User: The target is the bacterial ribosomal silencing factor RsfS: MNNLDIAKAIGKAAQDKKASRLVIQDLRNRSDICDYQVVCSASSDRQTQAICSSIEEYLKKNLQVRPIAIEGKQTGHWILIDYGSVIVHVFLEEIRDYYALEDLWSDADLVHLED
The starting binder is a nanobody, numbered sequentially along its chain: QVQLVESGGGLVQAGDSLRLSCAASGRTFKLQAMAWFRQAPGKEREFVAAIDWKGGSTYYADSVRGRFTISKDNAKNTVNLRMNSLKSEDTAIYYCAAGILLLRRYLKDEEPYHYWGQGTQVTVSS

Structure prediction before any mutation:
């Protein structure tokens, strides 16, 4: 099982909870922190927390993979989920717009999910 | 899994110096930024200083510029805050913070720092 499969599974679980503006960036030649970065957002802190739980449960059940760390879930404003070589950011919409995180790697290749 | 532990707090007199340390452990290779924040009684937590973990650039709140110095150990797992010319207004709980992103325009914001220590008390008496 490779890190691309992990990133795609995260994306699917986020979509199941109606995450908005889901983006998966391939950072393998642009960052030494992770291979893939998943960015998505929601309109409420309850929804960001639900997305985080959906990701955890889906990956545990279907891939037998657990996160190394989850940070920021208590507030739900900016949740970071560390899956080792895959990093997940789940934002409140307004927090995402303010920080514009994906602009740091705006030229990164994108991974597309099948509908 | 990054753990941050502050040390070096205490009671000092106005005009004294004090040095705080923050030891980082766990998966520290991902860290890109480290910072100090403080919270005085009855006030919101505020930015004190930050350091670009890889490049070494430093940033300060106006209220501490010229008096405080943030630095990192060349062994790369400890950040220090040297506080000179302490004033009663510097009394606060001092928190170490770290993040895996370096957002240079937003180093003073708390949201980008996902890892936080439990804090160390600094009390400056007149």
């Amino acid at each position: 099982m490779n890190n691309l499969d992990i990133a795609k599974a995260i994306g699917k679980a986020a979509q199941d909870k109606k995450a908005s503006r889901l983006v998966i960036q391939d950072l393998r030649n642009r960052s030494d922190i992770c291979d893939y970065q998943v960015v998505c957002s929601a309109s409420s802190d309850r929804q960001t927390q639900a997305i985080c739980s959906s990701i955890e449960e889906y990956l545990k059940k279907n891939l037998q993979v657990r996160p190394i760390a989850i940070e920021g879930k208590q507030t739900g404003h900016w949740i970071l989920i560390d899956y080792g070589s895959v990093i997940v950011h789940v934002f409140l919409e307004e927090i995402r717009d303010y920080y514009a995180l994906e602009d740091l790697w705006s030229d990164a290749d994108l991974v597309h999910l099948e509908d | 899994q990054v753990q941050l532990v502050e040390s070096g707090g205490g009671l000092v007199q106005a005009g004294d110096s004090l040095r705080l340390s923050c030891a980082a452990s766990g998966r520290t290779f991902k860290l890109q930024a480290m910072a100090w924040f403080r919270q005085a009684p009855g006030k919101e937590r505020e930015f004190v200083a930050a350091i670009d973990w890889k490049g070494g650039s430093t940033y300060y709140a106006d209220s501490v510029r010229g008096r405080f110095t943030i630095s990192k150990d060349n062994a790369k797992n400890t950040v220090n805050l040297r506080m000179n010319s302490l004033k009663s207004e510097d009394t606060a709980i001092y928190y170490c913070a770290a993040g895996i992103l370096l957002l240079r325009r937003y180093l003073k914001d708390e949201e980008p720092y996902h890892y936080w220590g439990q804090g160390t008390q600094v009390t400056v008496s007149s």
Where do they meet?

Model: The nanobody's CDR3 loop lies across target strands bearing Glu71, Trp78 and Leu80 and a helical stretch bearing Tyr98 and Tyr99. CDR1 and CDR2 reach target Asp82 and Asp32. All structures and effects here come from comparing computed models, not from measurement.

User: In CDR3, Ile100 packs against target Leu80, and Pro112 against Trp78 and Tyr99. Is Ile100Ser with Pro112Met expected to increase affinity?

Model: No; a large decrease is expected. The model cannot place this design reliably. Serine offers less hydrophobic surface and methionine lacks proline's rigidity, so either could be responsible.

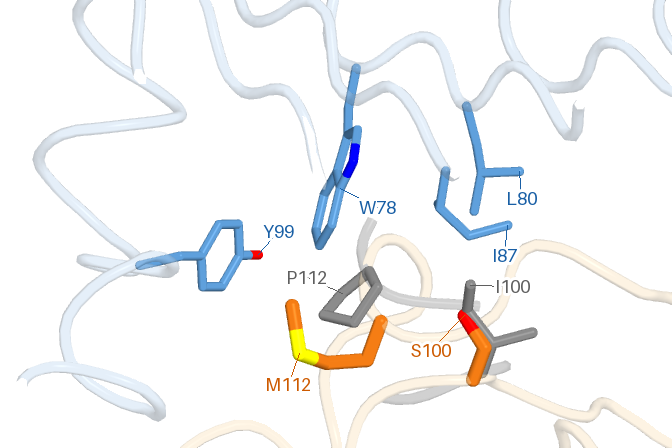
Ile100Ser and Pro112Met near target Trp78, Leu80 and Tyr99, with old side chains gray, new ones orange and target residues blue. Only one of the repeated predictions is pictured each time, with dashes for its possible hydrogen bonds; the description keeps to bonds found in a majority of the models.

User: I'm planning Arg27Lys and Leu103Ile. Arg27, in CDR1, touches target Ile68 and pairs with Asp82; Leu103, in CDR3, touches target Tyr99 and Leu104. What happens?

Model: Predicted binding drops sharply. Lys27 keeps Ile68 but loses the salt bridge, while Ile103 trades both partners for target Trp78. Isoleucine, branching nearer the backbone, may fit less well.

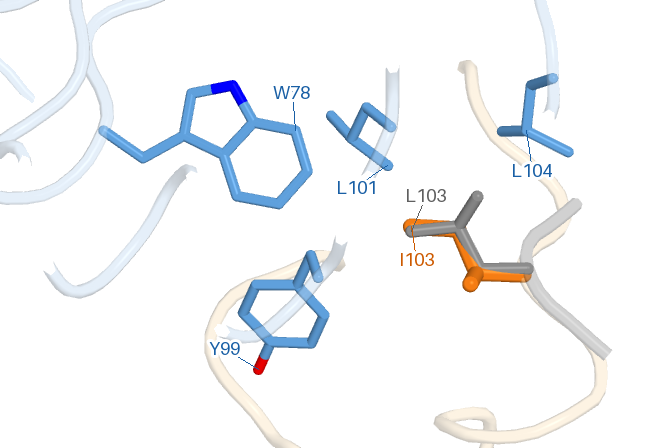
Leu103Ile beside target Trp78, Tyr99 and Leu104.

User: In CDR3, Lys108 has no steady contact and Tyr115 rests against target Glu71. Is Lys108Pro with Tyr115Lys harmful or helpful?

Model: Helpful, by prediction, so this becomes the parent sequence. Lys115 forms a salt bridge with Glu71, plausibly outweighing binder His114's lost hydrogen bond to the target Trp78 backbone. Pro108 stays off the target but might stiffen the loop.

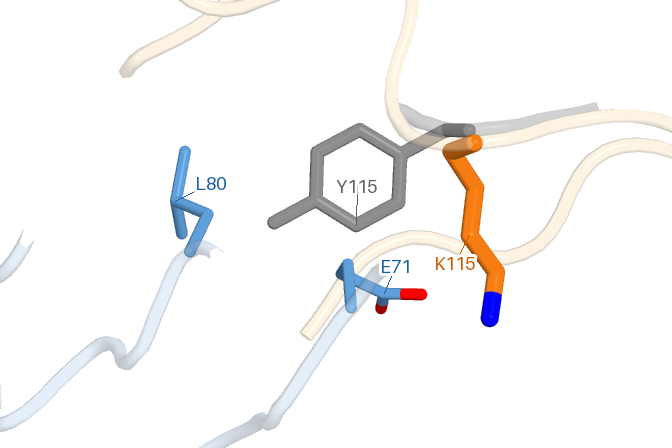
Tyr115Lys beside target Glu71 and Leu80.

User: Lys30, in CDR1, touches target Ile33, pairs with Asp82 and hydrogen-bonds to Gly84's backbone. Tyr106, in CDR3, packs against target Tyr98 and Tyr99 and bonds to Tyr98's backbone. Does Lys30Ile with Tyr106Leu help or hurt?

Model: It hurts badly in the model. The binder shifts, Ile30 keeps only Ile33, and Leu106 has no lasting contact. Losing both a charged anchor and an aromatic ring probably outweighs binder Leu107's new contact with Tyr99.

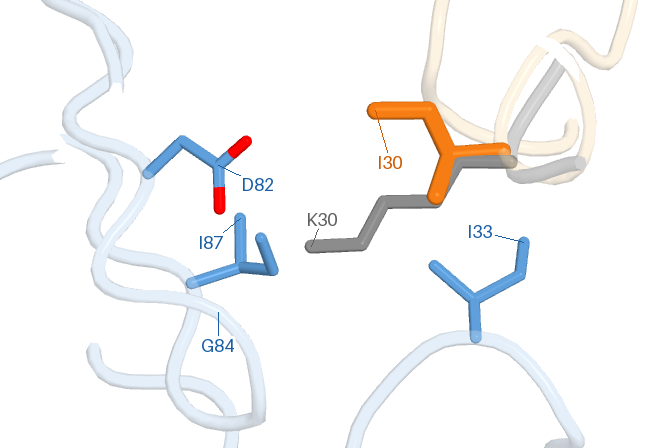
Lys30Ile near target Ile33, Asp82 and Gly84.

User: Binder Glu111 and Pro112 both touch target Trp78 and Tyr99, while Tyr106 lies against Tyr98 and Tyr99. Are Tyr106Arg, Glu111Lys and Pro112Glu together expected to increase affinity?

Model: No; a large decrease is expected. The binder docks differently, with Arg106 pairing with target Glu71, and Lys111 and Glu112 touching Ile33. This combination of charges seems ill suited to the aromatic patch.

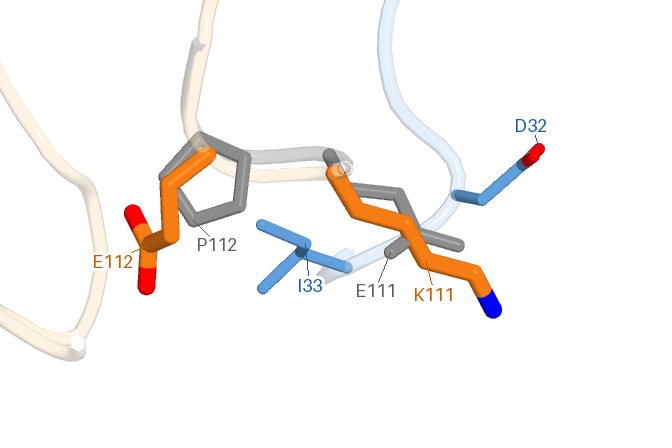
Glu111Lys and Pro112Glu near target Asp32 and Ile33, with the old binder overlaid on the new pose.

User: I'm planning Tyr106Trp, Pro112Gln and Lys115Gln, changing the contacts with target Tyr98, Tyr99, Trp78 and Glu71. What happens?

Model: Predicted binding falls steeply, and no dependable pose emerges. Tryptophan may be too bulky, while the glutamines sacrifice proline's rigidity and lysine's charge.

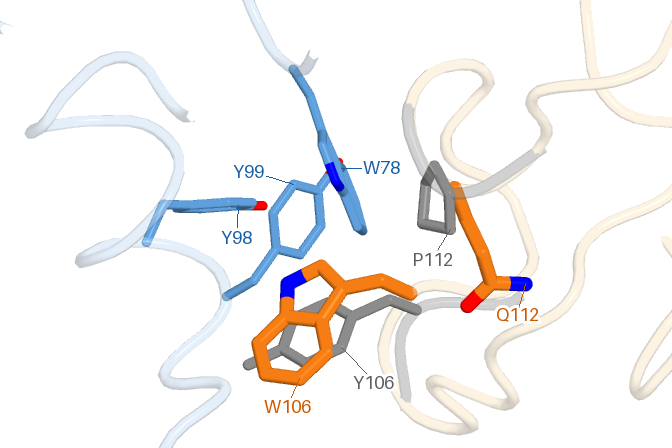
Tyr106Trp and Pro112Gln near target Trp78, Tyr98 and Tyr99.

User: In CDR3, Leu101 touches target Trp78 and the target's own Leu101, while Glu111 touches Trp78 and Tyr99. Is Leu101Ile with Glu111Leu harmful or helpful?

Model: Helpful, the model suggests, and both mutations join the parent sequence. Ile101 packs against target His89 and Leu101. Leu111 keeps glutamate's partners and adds target His77 and Ile95. A hydrophobic side chain probably suits these surroundings better than a carboxylate, though the mutations' shares cannot be separated.

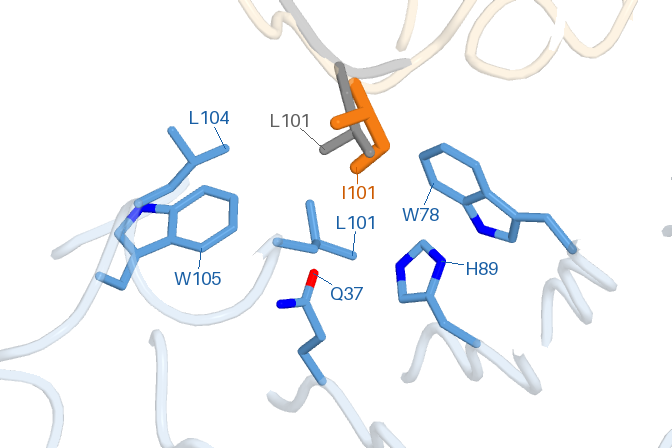
Leu101Ile near target Trp78, His89 and Leu101.

User: Trp53, in CDR2, and Arg105, in CDR3, make no steady contacts. Tyr106 has its packing and hydrogen bond at target Tyr98. Do Trp53Leu, Arg105Lys and Tyr106Phe together help or hurt?

Model: They help, by prediction, giving a new parent sequence. Phe106 still packs against target Tyr98 and Tyr99 without the hydrogen bond, so the hydroxyl seems dispensable. Leu53 and Lys105 stay clear of the target, and binder Gln32 loosens from target Ile33. The contacts don't explain the gain.

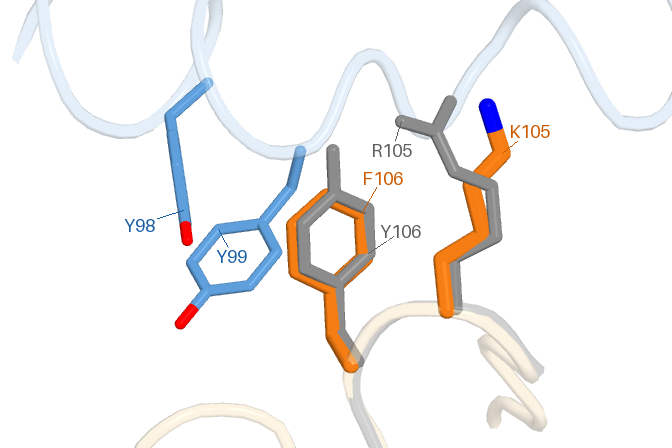
Tyr106Phe and Arg105Lys near target Tyr98 and Tyr99.

User: Gln32, in CDR1, now only grazes target Ile33, while Phe106 and Pro112 both contact Tyr99. Are Gln32Val, Phe106Val and Pro112Ile together expected to increase affinity?

Model: No; a large decrease is expected, with no trustworthy placement. The replacements are all hydrophobic, so shape may be the problem: valine lacks phenylalanine's broad face, and isoleucine cannot constrain the backbone like proline.

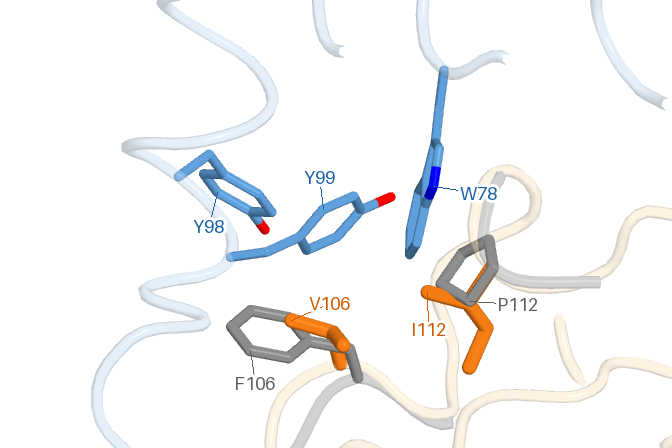
Phe106Val and Pro112Ile near target Trp78, Tyr98 and Tyr99.

User: I'm planning Arg27Trp, Leu103Met and Phe106Val. In this parent sequence, Arg27 touches target Ile68; Leu103 touches Trp78, Tyr99 and Leu104; and Phe106 touches Tyr98 and Tyr99. What happens?

Model: Predicted binding decreases greatly. Trp27 retains Ile68, but the binder shifts and neither Met103 nor Val106 holds a contact. Losing this packing around target Tyr99 probably outweighs the new contacts elsewhere.

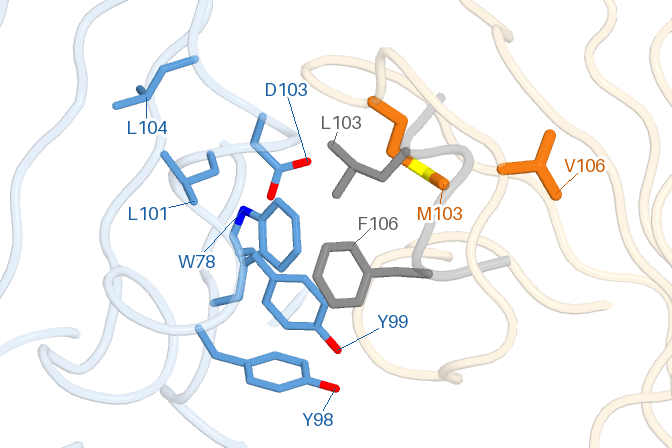
Leu103Met and Phe106Val near target Trp78, Tyr98, Tyr99 and Leu104.

User: Binder Lys30, Lys54 and Lys115 pair with target Asp82, Asp32 and Glu71, respectively. Are Lys30Val, Lys54Arg and Lys115Arg together harmful or helpful?

Model: Harmful, according to the model. Both arginines preserve their salt bridges, but Val30 keeps only target Ile33, losing Asp82 and Gly84. That makes it the likeliest cause, even though binder Arg27 picks up Asp82.

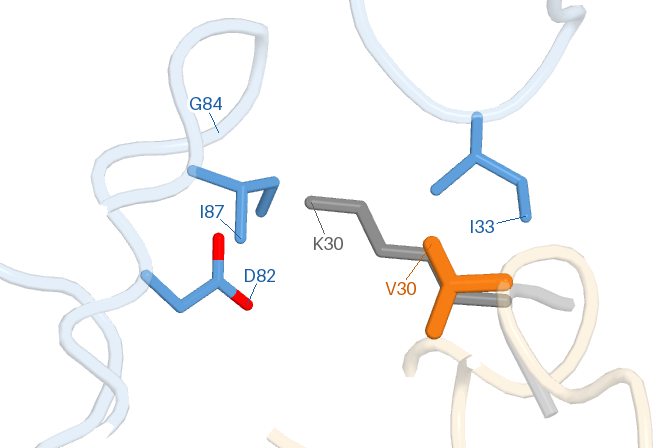
Lys30Val near target Ile33, Asp82 and Gly84.

User: Leu31, in CDR1, has no steady partner, and binder Ile101 touches target His89 and Leu101. Does Leu31Ile with Ile101Leu help or hurt?

Model: It hurts, by prediction. The restored leucine exchanges target His89 for Trp105, and binder Leu111 loses target Tyr99. Isoleucine may seat CDR3 better, although Ile31, still without a partner, could act indirectly.

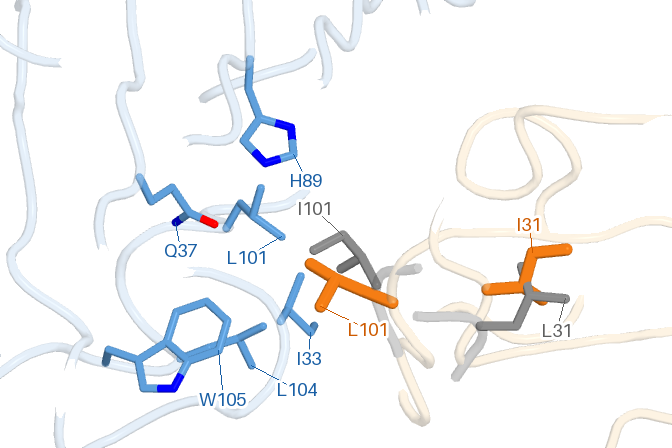
Ile101Leu and Leu31Ile near target Ile33, His89, Leu101 and Trp105.

User: Binder Pro112 sits against target Trp78 and Tyr99, and Lys115 pairs with Glu71. Is Pro112Met with Lys115Tyr expected to increase affinity?

Model: No; a large decrease is expected. Tyr115 touches Glu71 without a salt bridge, and Met112 only brushes Trp78. Binder Leu103 and Leu111 also lose Trp78, suggesting that proline organizes the surrounding loop.

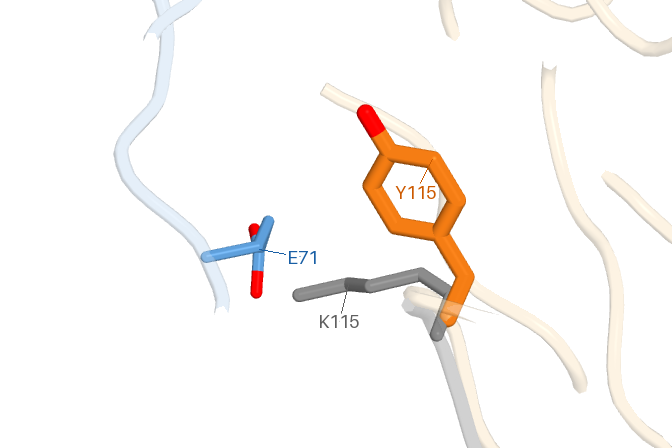
Lys115Tyr beside target Glu71.

User: I'm planning Leu102Pro and Leu111Phe in CDR3. Leu102 skims target Leu104, while Leu111 touches His77, Trp78, Ile95 and Tyr99. What happens?

Model: Predicted binding decreases. Pro102 packs against target Ile33, Leu104 and Trp105 and makes a backbone hydrogen bond to Tyr99, but Phe111 loses His77 and Ile95. The binder shifts, and its Lys30 loses target Asp82. The new contacts seem to come at the expense of better ones.

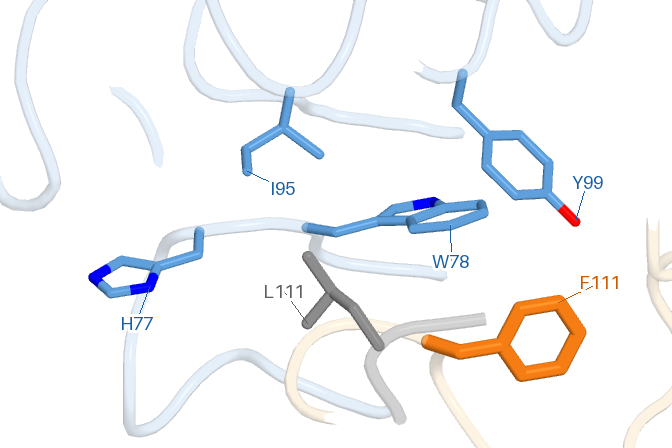
Leu111Phe near target His77, Trp78, Ile95 and Tyr99.

User: In CDR3, Phe106 touches target Tyr98 and Tyr99, and Asp109 packs against and hydrogen-bonds to Tyr99. Is Phe106Tyr with Asp109Pro harmful or helpful?

Model: Very harmful in the prediction, which finds no convincing pose. Earlier parent sequences accommodated Tyr106, so suspicion falls on Pro109, which removes a hydrogen-bonding side chain and may distort the loop.

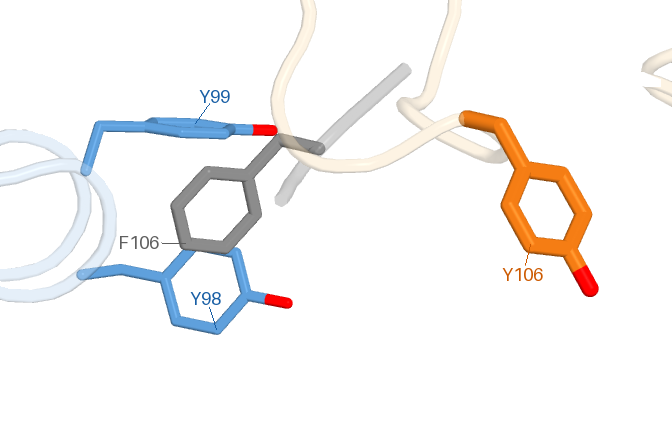
Phe106Tyr near target Tyr98 and Tyr99, with the variant overlaid on the earlier design's pose.

User: Binder Ile101 touches target His89 and Leu101, Pro112 touches Trp78 and Tyr99, and Lys115 pairs with Glu71. Do Ile101Leu, Pro112Gly and Lys115Ile together help or hurt?

Model: They hurt severely in the model, leaving the binder's position uncertain. Glycine probably loosens the loop and removes packing, while Ile115 cannot form a salt bridge.

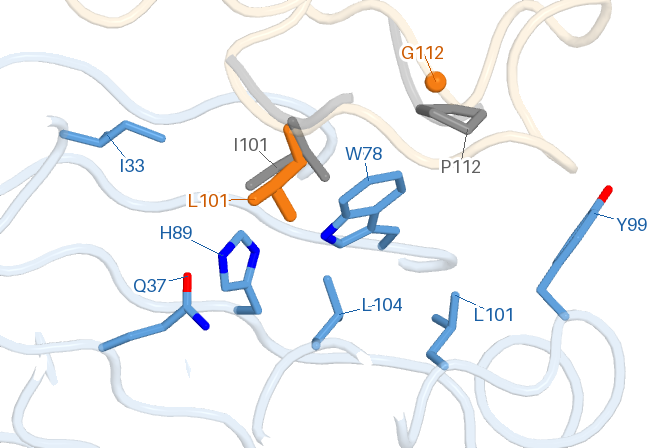
Ile101Leu and Pro112Gly near target Trp78, His89, Tyr99 and Leu101.

User: Binder Leu103 packs against target Trp78, Tyr99 and Leu104, and Lys115 against Glu71. Is Leu103Asp with Lys115Gly expected to increase affinity?

Model: No; a large decrease is expected. Asp103 keeps only Leu104, Gly115 loses Glu71, and binder residues 100, 101 and 111 shed contacts too. A carboxylate in this hydrophobic spot probably compounds the lost salt bridge.

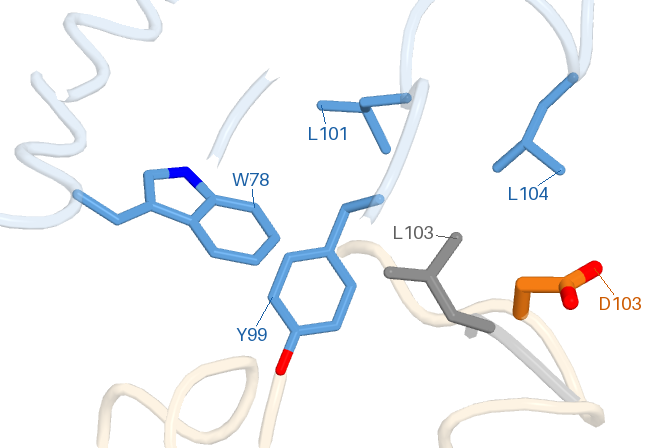
Leu103Asp beside target Trp78, Tyr99 and Leu104.

User: Which design comes out best overall?

Model: The one carrying Trp53Leu, Leu101Ile, Arg105Lys, Tyr106Phe, Lys108Pro, Glu111Leu and Tyr115Lys. Its interface is confidently modelled, and its predicted binding is far better than the starting nanobody's.
Its sequence is: QVQLVESGGGLVQAGDSLRLSCAASGRTFKLQAMAWFRQAPGKEREFVAAIDLKGGSTYYADSVRGRFTISKDNAKNTVNLRMNSLKSEDTAIYYCAAGIILLRKFLPDELPYHKWGQGTQVTVSS

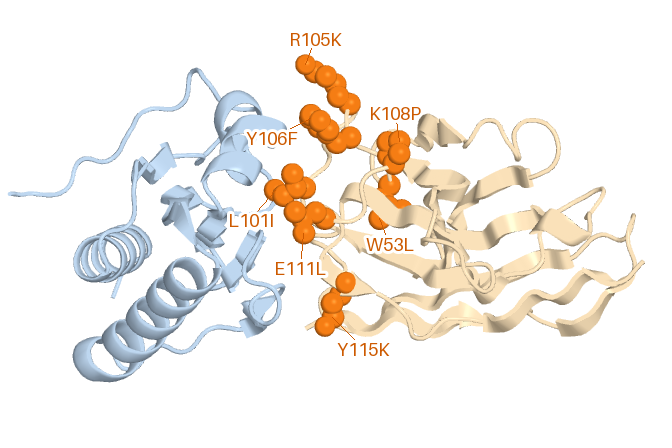
The final complex, with the target pale blue, the binder pale orange and side chains that differ from the start as orange spheres.

User: What does this target want from a binder?

Model: The predictions favor a well-shaped hydrophobic CDR3 around target Trp78 and Tyr99: leucines at binder positions 103 and 111, an aromatic ring at 106 and proline at 112. Binder Ile100 and Ile101 extend the packing to target Leu80 and His89, His114 covers Trp78, and Asp109 hydrogen-bonds to Tyr99. Around that core, they favor positive side chains at binder positions 30, 54 and 115, facing target Asp82, Asp32 and Glu71.

Because the mutations come in groups, individual roles remain inferences. Still, the predictions argue against replacing Pro112 or Leu103, losing the ring at 106, putting proline at 109, or removing the positive charge at 30 or 115.